# Designing a minibinder against an Acidobacteriota substrate-binding protein

The target is a substrate-binding domain-containing protein from Acidobacteriota, possibly just one domain of it.

Target sequence: MKRRVFLAAGAAGLAAACRRSGKRRIAVIPKGTSHLFWVSVQAGALAAGKQFNVEILWNGPATETDFNRQIQIIDAMIAQRVDGIAVAVSERQALAGPIDRAVAAGIPVTVFDSGVDTQSYMSYVGTDNVLAGRMAARKLAEILGGKGKVAVVLHMPGSLSTMDRETGFKDEVERKFPGLKIVAEQFGMSDRAKSRAAAENILAAHPDLDAFFTSTEPSATGTILALKSRDLQKKVKLVTVDSSDNLVEEMRAGVLSAMIAQDPFGMAFQTVKTLVDKLDGKQPPKRIDLEPIVITAPDLDKPEVQQLLKPDIRKYL

Starting binder sequence: MQTLAEILEEMRIGLERIRPGHPDNAPQIAGMSPAEARAYRRKMRREFIAMMLRRIRDWFRSQ

Predicted complex (target, then binder):
């Protein structure tokens, strides 16, 4: 009797200690570790880790091309029996096998930012590109007072993500802003020089143009160069999807009116949340499309925008 | 300013890129079932063709 009570009390004490010292562990595996986008992802993951009381195992390759390193990291996380894996896939065919192995080992996997050639993962978390286009249209309509001539520098023929941005923009203008006229569209071909040439062609054909929409950073950069070459950067408005250090500088200079940006912090936070929800017995959605962030010059000094543009992970450690 | 040949080349490139399995589109179809991905591509292909046909008509009208 005394021996049974001692063993039961000892086992209960050990189980309680294990639960307190054994936080759930979620691996978060970026494509790379040096780019500011991935620093914002790390900050969002760490913030979720604090909020949900889970340990974030942040590990990724130094460069976005080292998909073999991502494979090694996934296999190491399987061997360590982590409770969940979040991965931004650097190579869609090569990472299918490792993800299938993790799922077969009973580890839930959420894929974010980039897709993979398997269906075994639990959830995908990405940016809502149609909504990005709609938000750009609303912002441009606000800037122009609901009327004017607008042109589009498109990204790349058949690129589905940027077609969603471009279609979202055009549909929103046509449905809600009849005073805006889309007078021209031309592909920049994912190239800054060709985007400049496209914008120059449009400006020559439409000397009364009021604004551009550009669906990507290369399209925006080329359009800015075309505007500057004609001394039009203060007269013709520009709204773009994407952000970059150069686009932030152009916004401060009054050249760029708005950026519709991805939210890497929110993406990582939601990605970790899907894994926590799964571990808590919930069923997260198969796909989550996140709302982008609208950034204007007054917004550049706001804390949430600074976290996206100049992430500081120290707040979340 | 663009030639008809340049517009037709953009159409060829876009139709090739919309095909299933093109690597540049993997992120956009991630999380879709095969049936959802097929329906999405069909819609996007139709919209792309409609846009390119309008650009071709506009080119002929400018002649």
């Amino acid at each position: 009797m005394k021996r049974r009570v001692f063993l039961a009390a000892g086992a209960a004490g050990l189980a309680a200690a294990c639960r307190r010292s054994g936080k759930r562990r979620i691996a978060v595996i970026p494509k790379g570790t040096s780019h500011l986008f991935w620093v914002s992802v790390q900050a969002g993951a760490l913030a979720a880790g604090k909020q949900f009381n889970v340990e974030i195992l942040w590990n990724g390759p130094a460069t976005e091309t080292d998909f073999n390193r991502q494979i090694q990291i996934i296999d190491a996380m399987i061997a360590q029996r982590v409770d969940g894996i979040a991965v931004a896939v650097s190579e869609r065919q090569a990472l299918a096998g490792p993800i299938d192995r993790a799922v077969a080992a009973g580890i839930p996997v959420t894929v974010f930012d980039s897709g993979v050639d398997t269906q075994s993962y639990m959830s995908y978390v990405g940016t809502d590109n149609v909504l990005a286009g709609r938000m750009a249209a609303r912002k441009l309509a606000e800037i122009l007072g609901g009327k004017g001539k607008v042109a589009v520098v498109l990204h790349m023929p058949g690129s589905l993500s940027t077609m969603d941005r471009e279609t979202g923009f055009k549909d929103e203008v046509e449905r809600k802003f009849p005073g805006l006229k889309i007078v021209a569209e031309q592909f920049g071909m994912s190239d800054r020089a060709k985007s400049r040439a496209a914008a120059e062609n449009i400006l020559a054909a439409h000397p009364d143009l009021d604004a551009f929409f550009t669906s990507t950073e290369p399209s925006a950069t080329g359009t800015i160069l075309a505007l500057k070459s004609r001394d039009l950067q203060k007269k013709v408005k520009l709204v773009t999807v994407d952000s970059s250090d150069n686009l932030v500088e152009e916004m401060r200079a009054g050249v760029l009116s708005a950026m519709i940006a991805q939210d890497p912090f929110g993406m990582a936070f939601q990605t970790v949340k899907t894994l926590v929800d799964k571990l808590d017995g919930k069923q997260p959605p198969k796909r989550i499309d996140l709302e982008p962030i609208v950034i204007t010059a007054p917004d550049l000094d706001k804390p949430e925008v600074q976290q996206l543009l100049k992430p500081d992970i120290r707040k979340y450690l | 300013m663009q030639t008809l040949a340049e517009i037709l080349e953009e159409m060829r490139i876009g139709l090739e890129r919309i095909r299933p399995g093109h690597p540049d589109n993997a992120p956009q179809i991630a999380g879709m079932s095969p049936a959802e991905a097929r329906a999405y591509r069909r819609k996007m292909r139709r919209e792309f063709i409609a846009m390119m046909l309008r650009r071709i008509r506009d080119w002929f009208r400018s002649q």

All structures and binding effects described here come from computation rather than measurement.

## N25D

What does N25D do in the binder's second helix? It is predicted to be beneficial. N25 lies against target L160 and hydrogen-bonds to the backbone of G158 and L160. D25 trades these contacts for a salt bridge with target R92, while binder H22 and P27 gain backbone hydrogen bonds. Pairing a carboxylate with the arginine plausibly drives the gain. This mutant becomes the parent, the design on which further mutations are made.

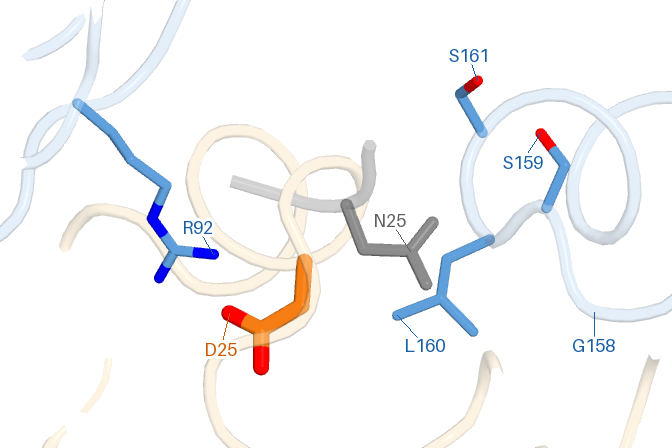
N25D near target R92, G158 and L160, with the old side chain in gray, the new one in orange and target residues in blue. Throughout, dashed lines are the polar contacts of just the one model drawn; the description keeps to bonds found in a majority of the models.

## D24W and Y40W

How does the binder respond to D24W in helix 2 together with Y40W in helix 3? The pair is predicted to be strongly deleterious. In the parent, D24 grazes target S159 and L160, and Y40 hydrogen-bonds to target D164. The mutant cannot be placed reliably on the target. Added bulk or loss of the tyrosine hydroxyl could be responsible, and the parent stays.

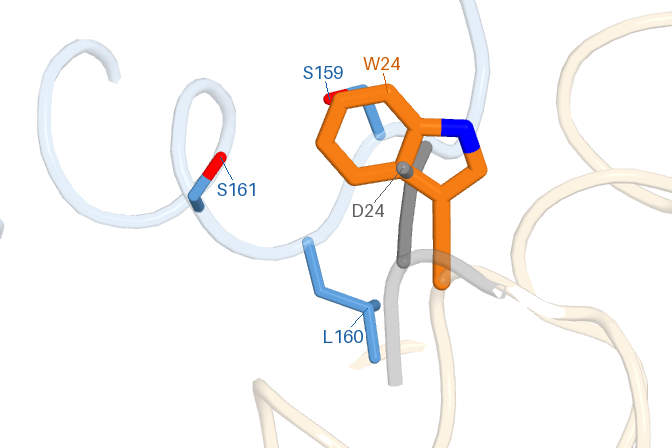
D24W beside target S159, L160 and S161, with the mutant laid onto the parent's pose.

## G31N

What happens when G31N adds a side chain to the loop after helix 2? The prediction is deleterious. G31 only brushes target Y121 and K286, whereas N31 hydrogen-bonds to Y121 and rests against Y121 and Y124. However, binder H22 and P27 lose their backbone bonds to target R92 and R287, and A26 leaves target G115. The asparagine may gain its contacts by displacing the preceding segment. G31 is kept.

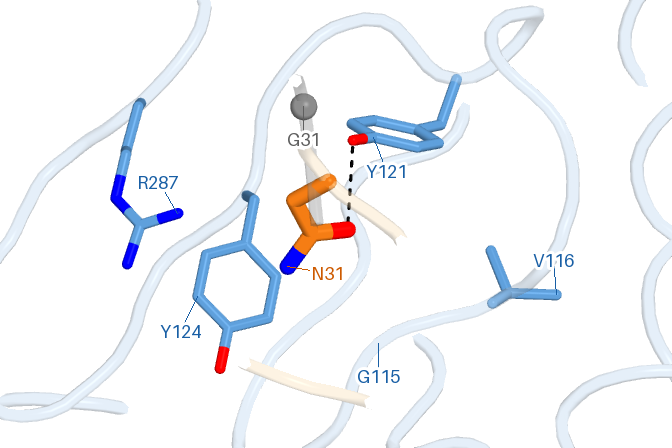
G31N near target Y121, Y124 and R287, with the parent laid onto the mutant's pose.

## G31Q, Y40Q and M51H

What is the effect of combining G31Q in that loop with Y40Q and M51H in helix 3? A large deleterious effect is predicted, and no dependable binding arrangement emerges. The mutations replace the small glycine, the tyrosine bonded to target D164, and a methionine lying across target L154, E185 and F187. Their effects cannot be separated, and none is carried forward.

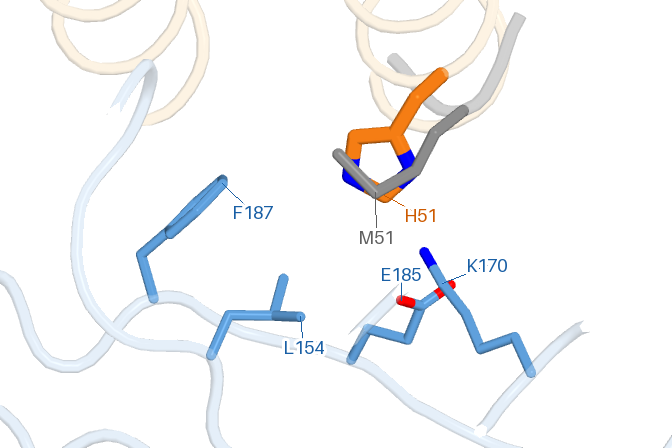
M51H near target L154, K170, E185 and F187.

## Q2H

How does Q2H fare at the binder's N-terminus? This mutation is predicted to be deleterious. Q2 rests against target Q186, on a strand, and H2 keeps that contact while adding a hydrogen bond to it. The contacts do not explain the setback. Glutamine stays.

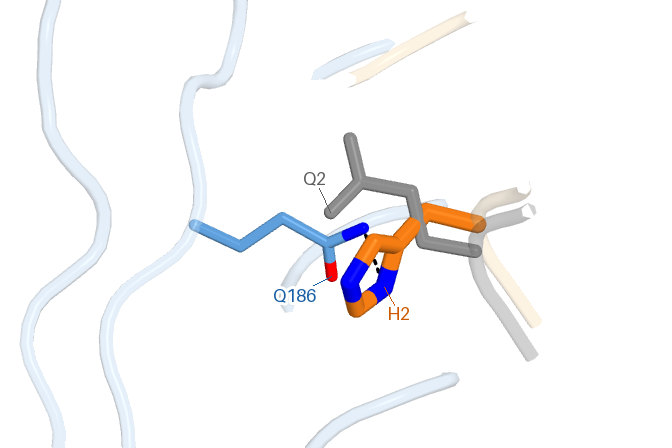
Q2H beside target Q186.

## M52F

What follows from placing an aromatic ring in helix 3 with M52F? The predicted effect is strongly deleterious. M52 makes only glancing contact with target F187. F52 sits against that ring, but binder F48 loses its own contact with it, and the hydrogen bonds from binder H22 to target R92 and binder Q28 to target D164 disappear. The rigid newcomer may compete with F48. The parent is unchanged.

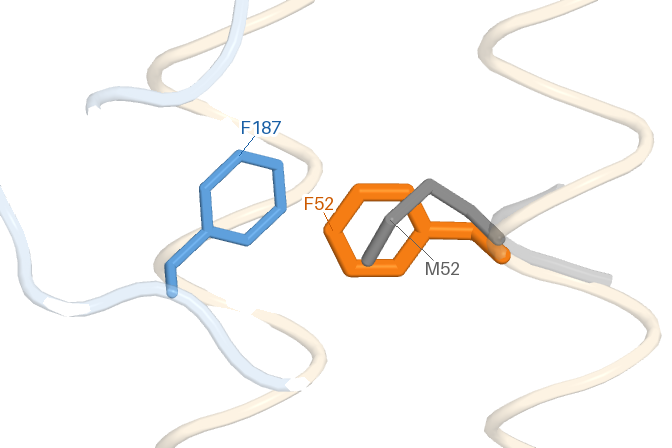
M52F beside target F187.

## E10R

What does reversing a charge in helix 1 with E10R do? It is predicted to be strongly deleterious. E10 lies against target P157 and F187, while the mutant has no trustworthy pose from which to read contacts. No salt bridge to the target is broken, so the cause is unclear, though a longer, positive side chain may fit poorly here. E10 remains.

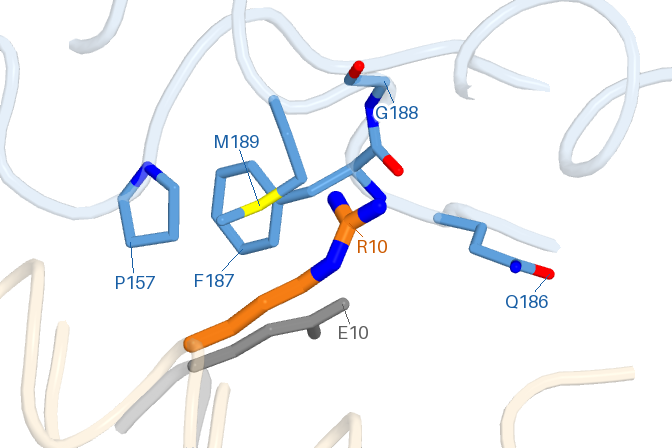
E10R near target P157, F187 and M189, with the mutant laid onto the parent's pose.

## E10F

How does the same position take a nonpolar ring, E10F? This mutant is predicted to be deleterious, though less so than E10R. F10 keeps the contacts with target P157 and F187 and reaches M189, and binder Y40 regains target L160. Meanwhile binder I18 loses target M163, and binder F48 loses target F187. The ring suits the nonpolar patch chemically but may crowd its neighbors, and it is not retained.

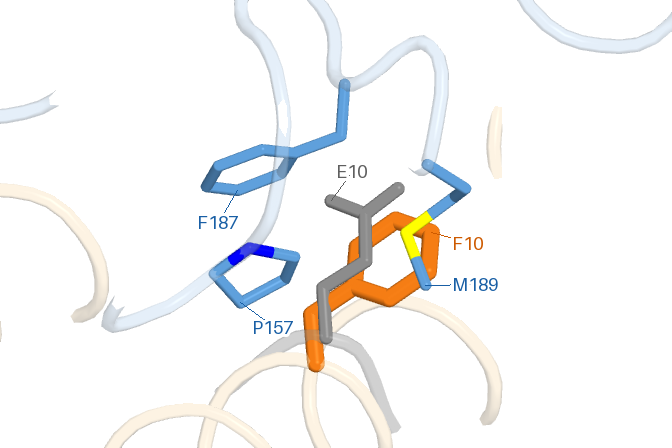
F10 from the E10F mutation, near target P157, F187 and M189.

## Q2N

What comes of shortening the amide near the N-terminus with Q2N? The change is predicted to be deleterious. Like histidine, asparagine keeps the contact with target Q186 and adds a hydrogen bond. Here binder R55 also loses its bond to the backbone of target E185, but that loss does not accompany Q2H, so no common cause is evident. The parent keeps Q2.

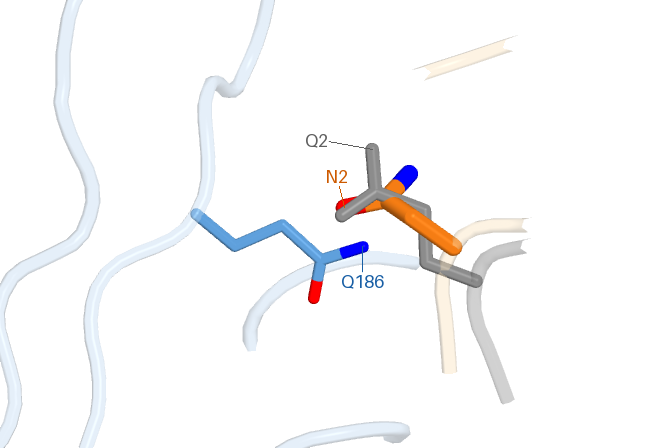
Q2N beside target Q186.

## M52E

What happens when M52E introduces a negative charge into helix 3? The mutation is predicted to be strongly deleterious. Both side chains scarcely reach target F187, so the contacts offer no explanation. Since phenylalanine also fares badly, a flexible nonpolar residue here may help support the binder's own fold. M52 stays.

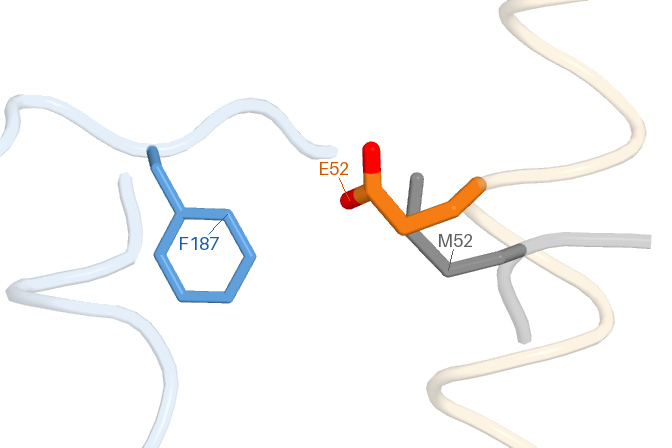
M52E beside target F187.

## Q28A and M32K

What is the result of Q28A in helix 2 with M32K in the following loop? Together they are predicted to be beneficial. Q28 hydrogen-bonds to target N129 and D164, makes a backbone bond to R287, and contacts L160 and S161. A28 keeps only L160, which binder D25 and Y40 now also touch. Neither M32 nor K32 contacts the target consistently.

The smaller alanine may let the binder settle around L160, although the lysine could contribute too. Both mutations pass into the new parent.

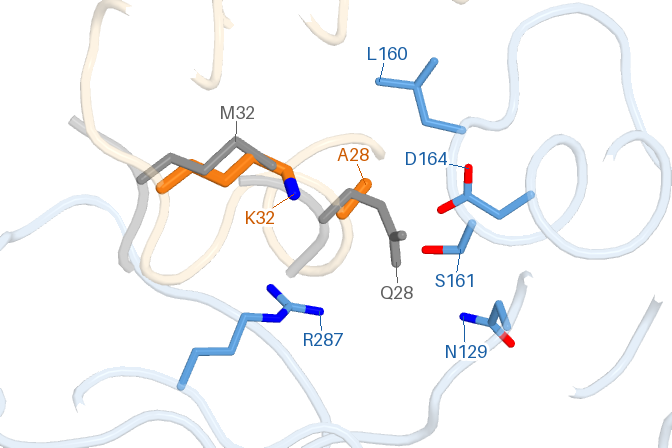
Q28A and M32K, with target N129, L160, S161, D164 and R287.

## G21Y and F48T

How do G21Y, in the loop after helix 1, and F48T, in helix 3, act together? Their predicted effect is strongly deleterious. G21 skims target R92, and Y21 finds no lasting partner. F48 covers target P157, M163 and F187, whereas T48 hardly reaches even M163. Binder R55 also loses its bond to the backbone of target E185. Uncovering the nonpolar patch is a likely cost, but replacing a loop glycine may matter as well. Both mutations are dropped.

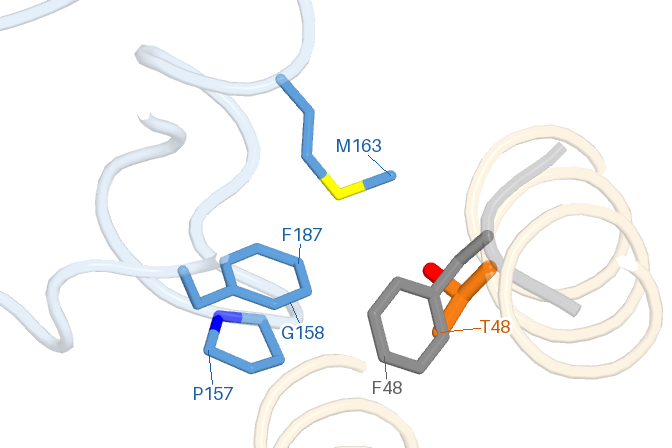
F48T near target P157, M163 and F187.

## Y40M, M51R and R55M

What do Y40M, M51R and R55M do along helix 3? The combination is predicted to be deleterious. Y40 contacts and hydrogen-bonds to both target L160 and D164, while M40 merely grazes D164. R51 preserves contact with target L154 and F187 and forms a salt bridge with E185. M55 lies against E185 and F187 but cannot make arginine's hydrogen bond to the E185 backbone.

Binder A28 gains a backbone bond to target R287, and binder F48 loses target M163. The losses apparently outweigh the gains, with no single mutation identifiable as the cause. The parent stands.

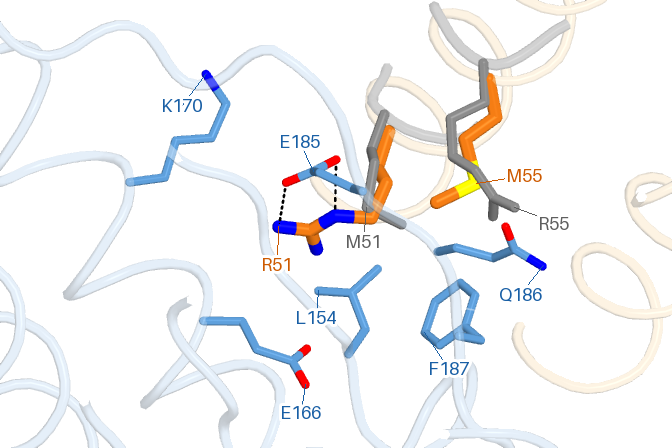
M51R and R55M near target L154, E185 and F187.

## P20E, P27D and M44K

What happens with P20E, P27D and M44K, one in each helix? This mutant is predicted to be beneficial. Position 20 makes no persistent target contact before or after. D27 exchanges proline's contact with target S114 for a hydrogen bond to S161, keeping the backbone bond to R287. K44 lies along target L160 and M163 as methionine does, and adds a salt bridge with D164.

Binder D25 and A28 gain hydrogen bonds to the target, while binder R17 shifts from target M156 and P157 toward S159. Lysine looks well suited, with a nonpolar stem and a charged tip, but the credit belongs to the three mutations jointly. This mutant is the new parent.

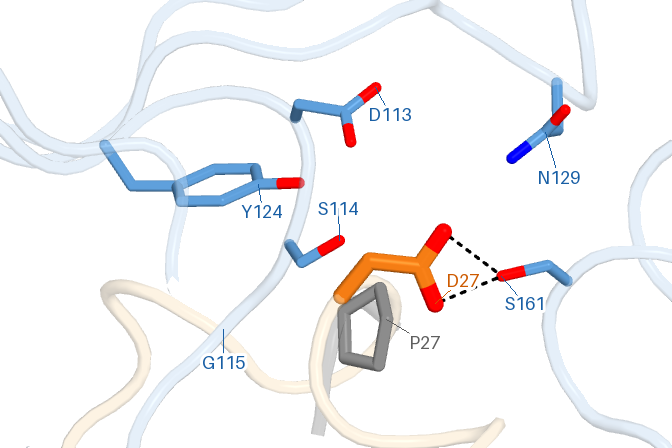
P27D near target S114, N129 and S161.

## R41P and E47M

How does helix 3 respond to R41P and E47M? A deleterious effect is predicted. R41 lightly touches target L160, and P41 loses that contact. M47 sits more fully against target T167 than E47 does. Binder H22 gains a backbone bond to target R92, but binder A28, Y40 and F48 lose contacts with target R287, D164 and M163, respectively. Proline may distort the helix, though it is not tested alone. Neither mutation is kept.

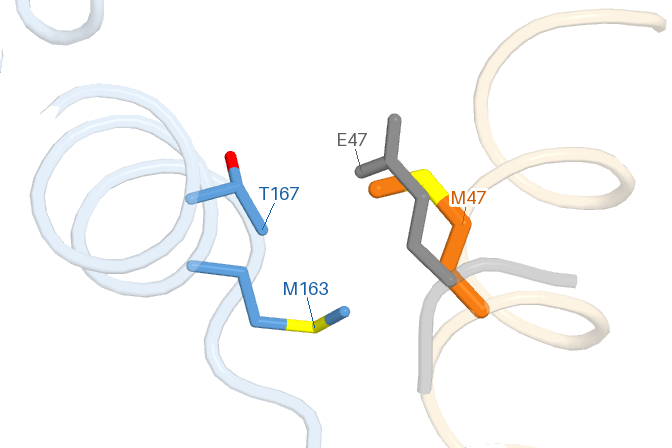
E47M near target M163 and T167.

## E47S

What does E47S do on its own in helix 3? It is predicted to be neutral. Glutamate and serine both only brush target T167, and binder M51 picks up contact with target L154. The charge at this peripheral position seems to matter little. The parent retains E47.

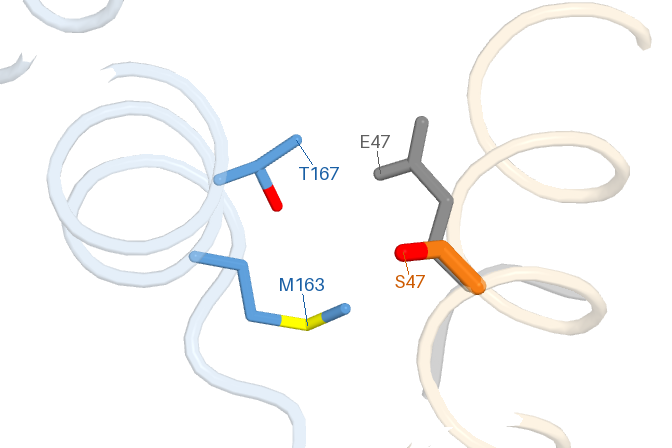
E47S near target M163 and T167.

## E10L, D27W and I29E

What is the effect of E10L in helix 1 with D27W and I29E in helix 2? The set is predicted to be strongly deleterious. L10 keeps target F187 and M189 but loses P157. W27 rests against target S114 and N129, giving up the hydrogen bonds to S161 and R287. E29 forms a salt bridge with target R92, whereas I29 only skims L160 and R287. Binder Q2 also leaves target Q186. The bulky tryptophan may unseat helix 2, but any of the mutations could contribute. The parent is retained.

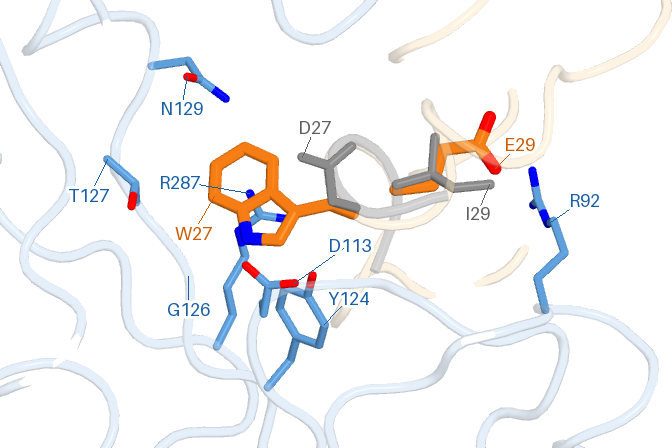
D27W and I29E near target R92, N129 and R287.

## The resulting design

The best design carries P20E, N25D, P27D, Q28A, M32K and M44K. It is predicted to bind far better than the starting binder, and its interface is modelled with confidence.

Final binder sequence: MQTLAEILEEMRIGLERIREGHPDDADAIAGKSPAEARAYRRKKRREFIAMMLRRIRDWFRSQ

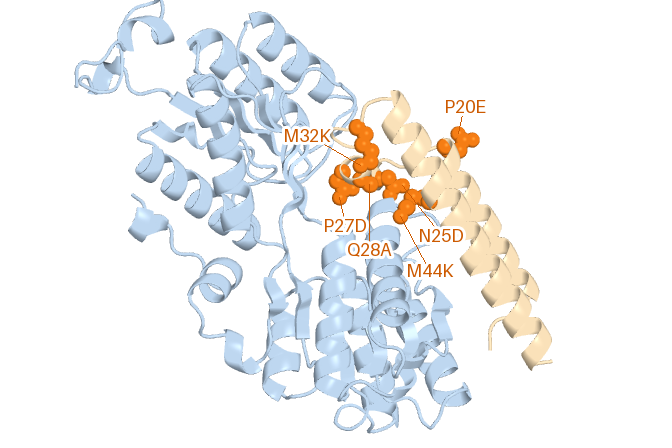
The whole final complex, with the target in pale blue, the binder in pale orange and side chains that differ from the start as orange spheres.

## What this target wants from a binder

The predictions favor nonpolar cover for target P157, M163 and F187, supplied by binder F48 with help from E10 and M51. Around target L160 and D164, they favor side chains that combine a nonpolar body with a polar tip, as binder Y40 and K44 do. Binder R54 and R55 engage target E185 through a salt bridge and a bond to its backbone.

In helix 2 and the following loop, small residues are favored. Binder D25, which first pairs with target R92, ends up bonded to the L160 backbone, and binder D27 bonds to target S161. The backbone of binder D27, A28 and A30 holds target R287, and that of G31 holds target Y121. Several of these residues arrive in combination, so their individual value is uncertain.

The predictions argue for keeping binder Q2, E10, G31 and M52, where every single substitution tried is deleterious, whereas position 47 tolerates serine. Mutants that put tryptophan in helix 2, put proline in helix 3, or replace Y40 or F48 also fare poorly, always alongside other mutations. Avoid judging a mutation by its new hydrogen bond or salt bridge alone: the predictions favor added contacts that leave the neighboring ones largely in place.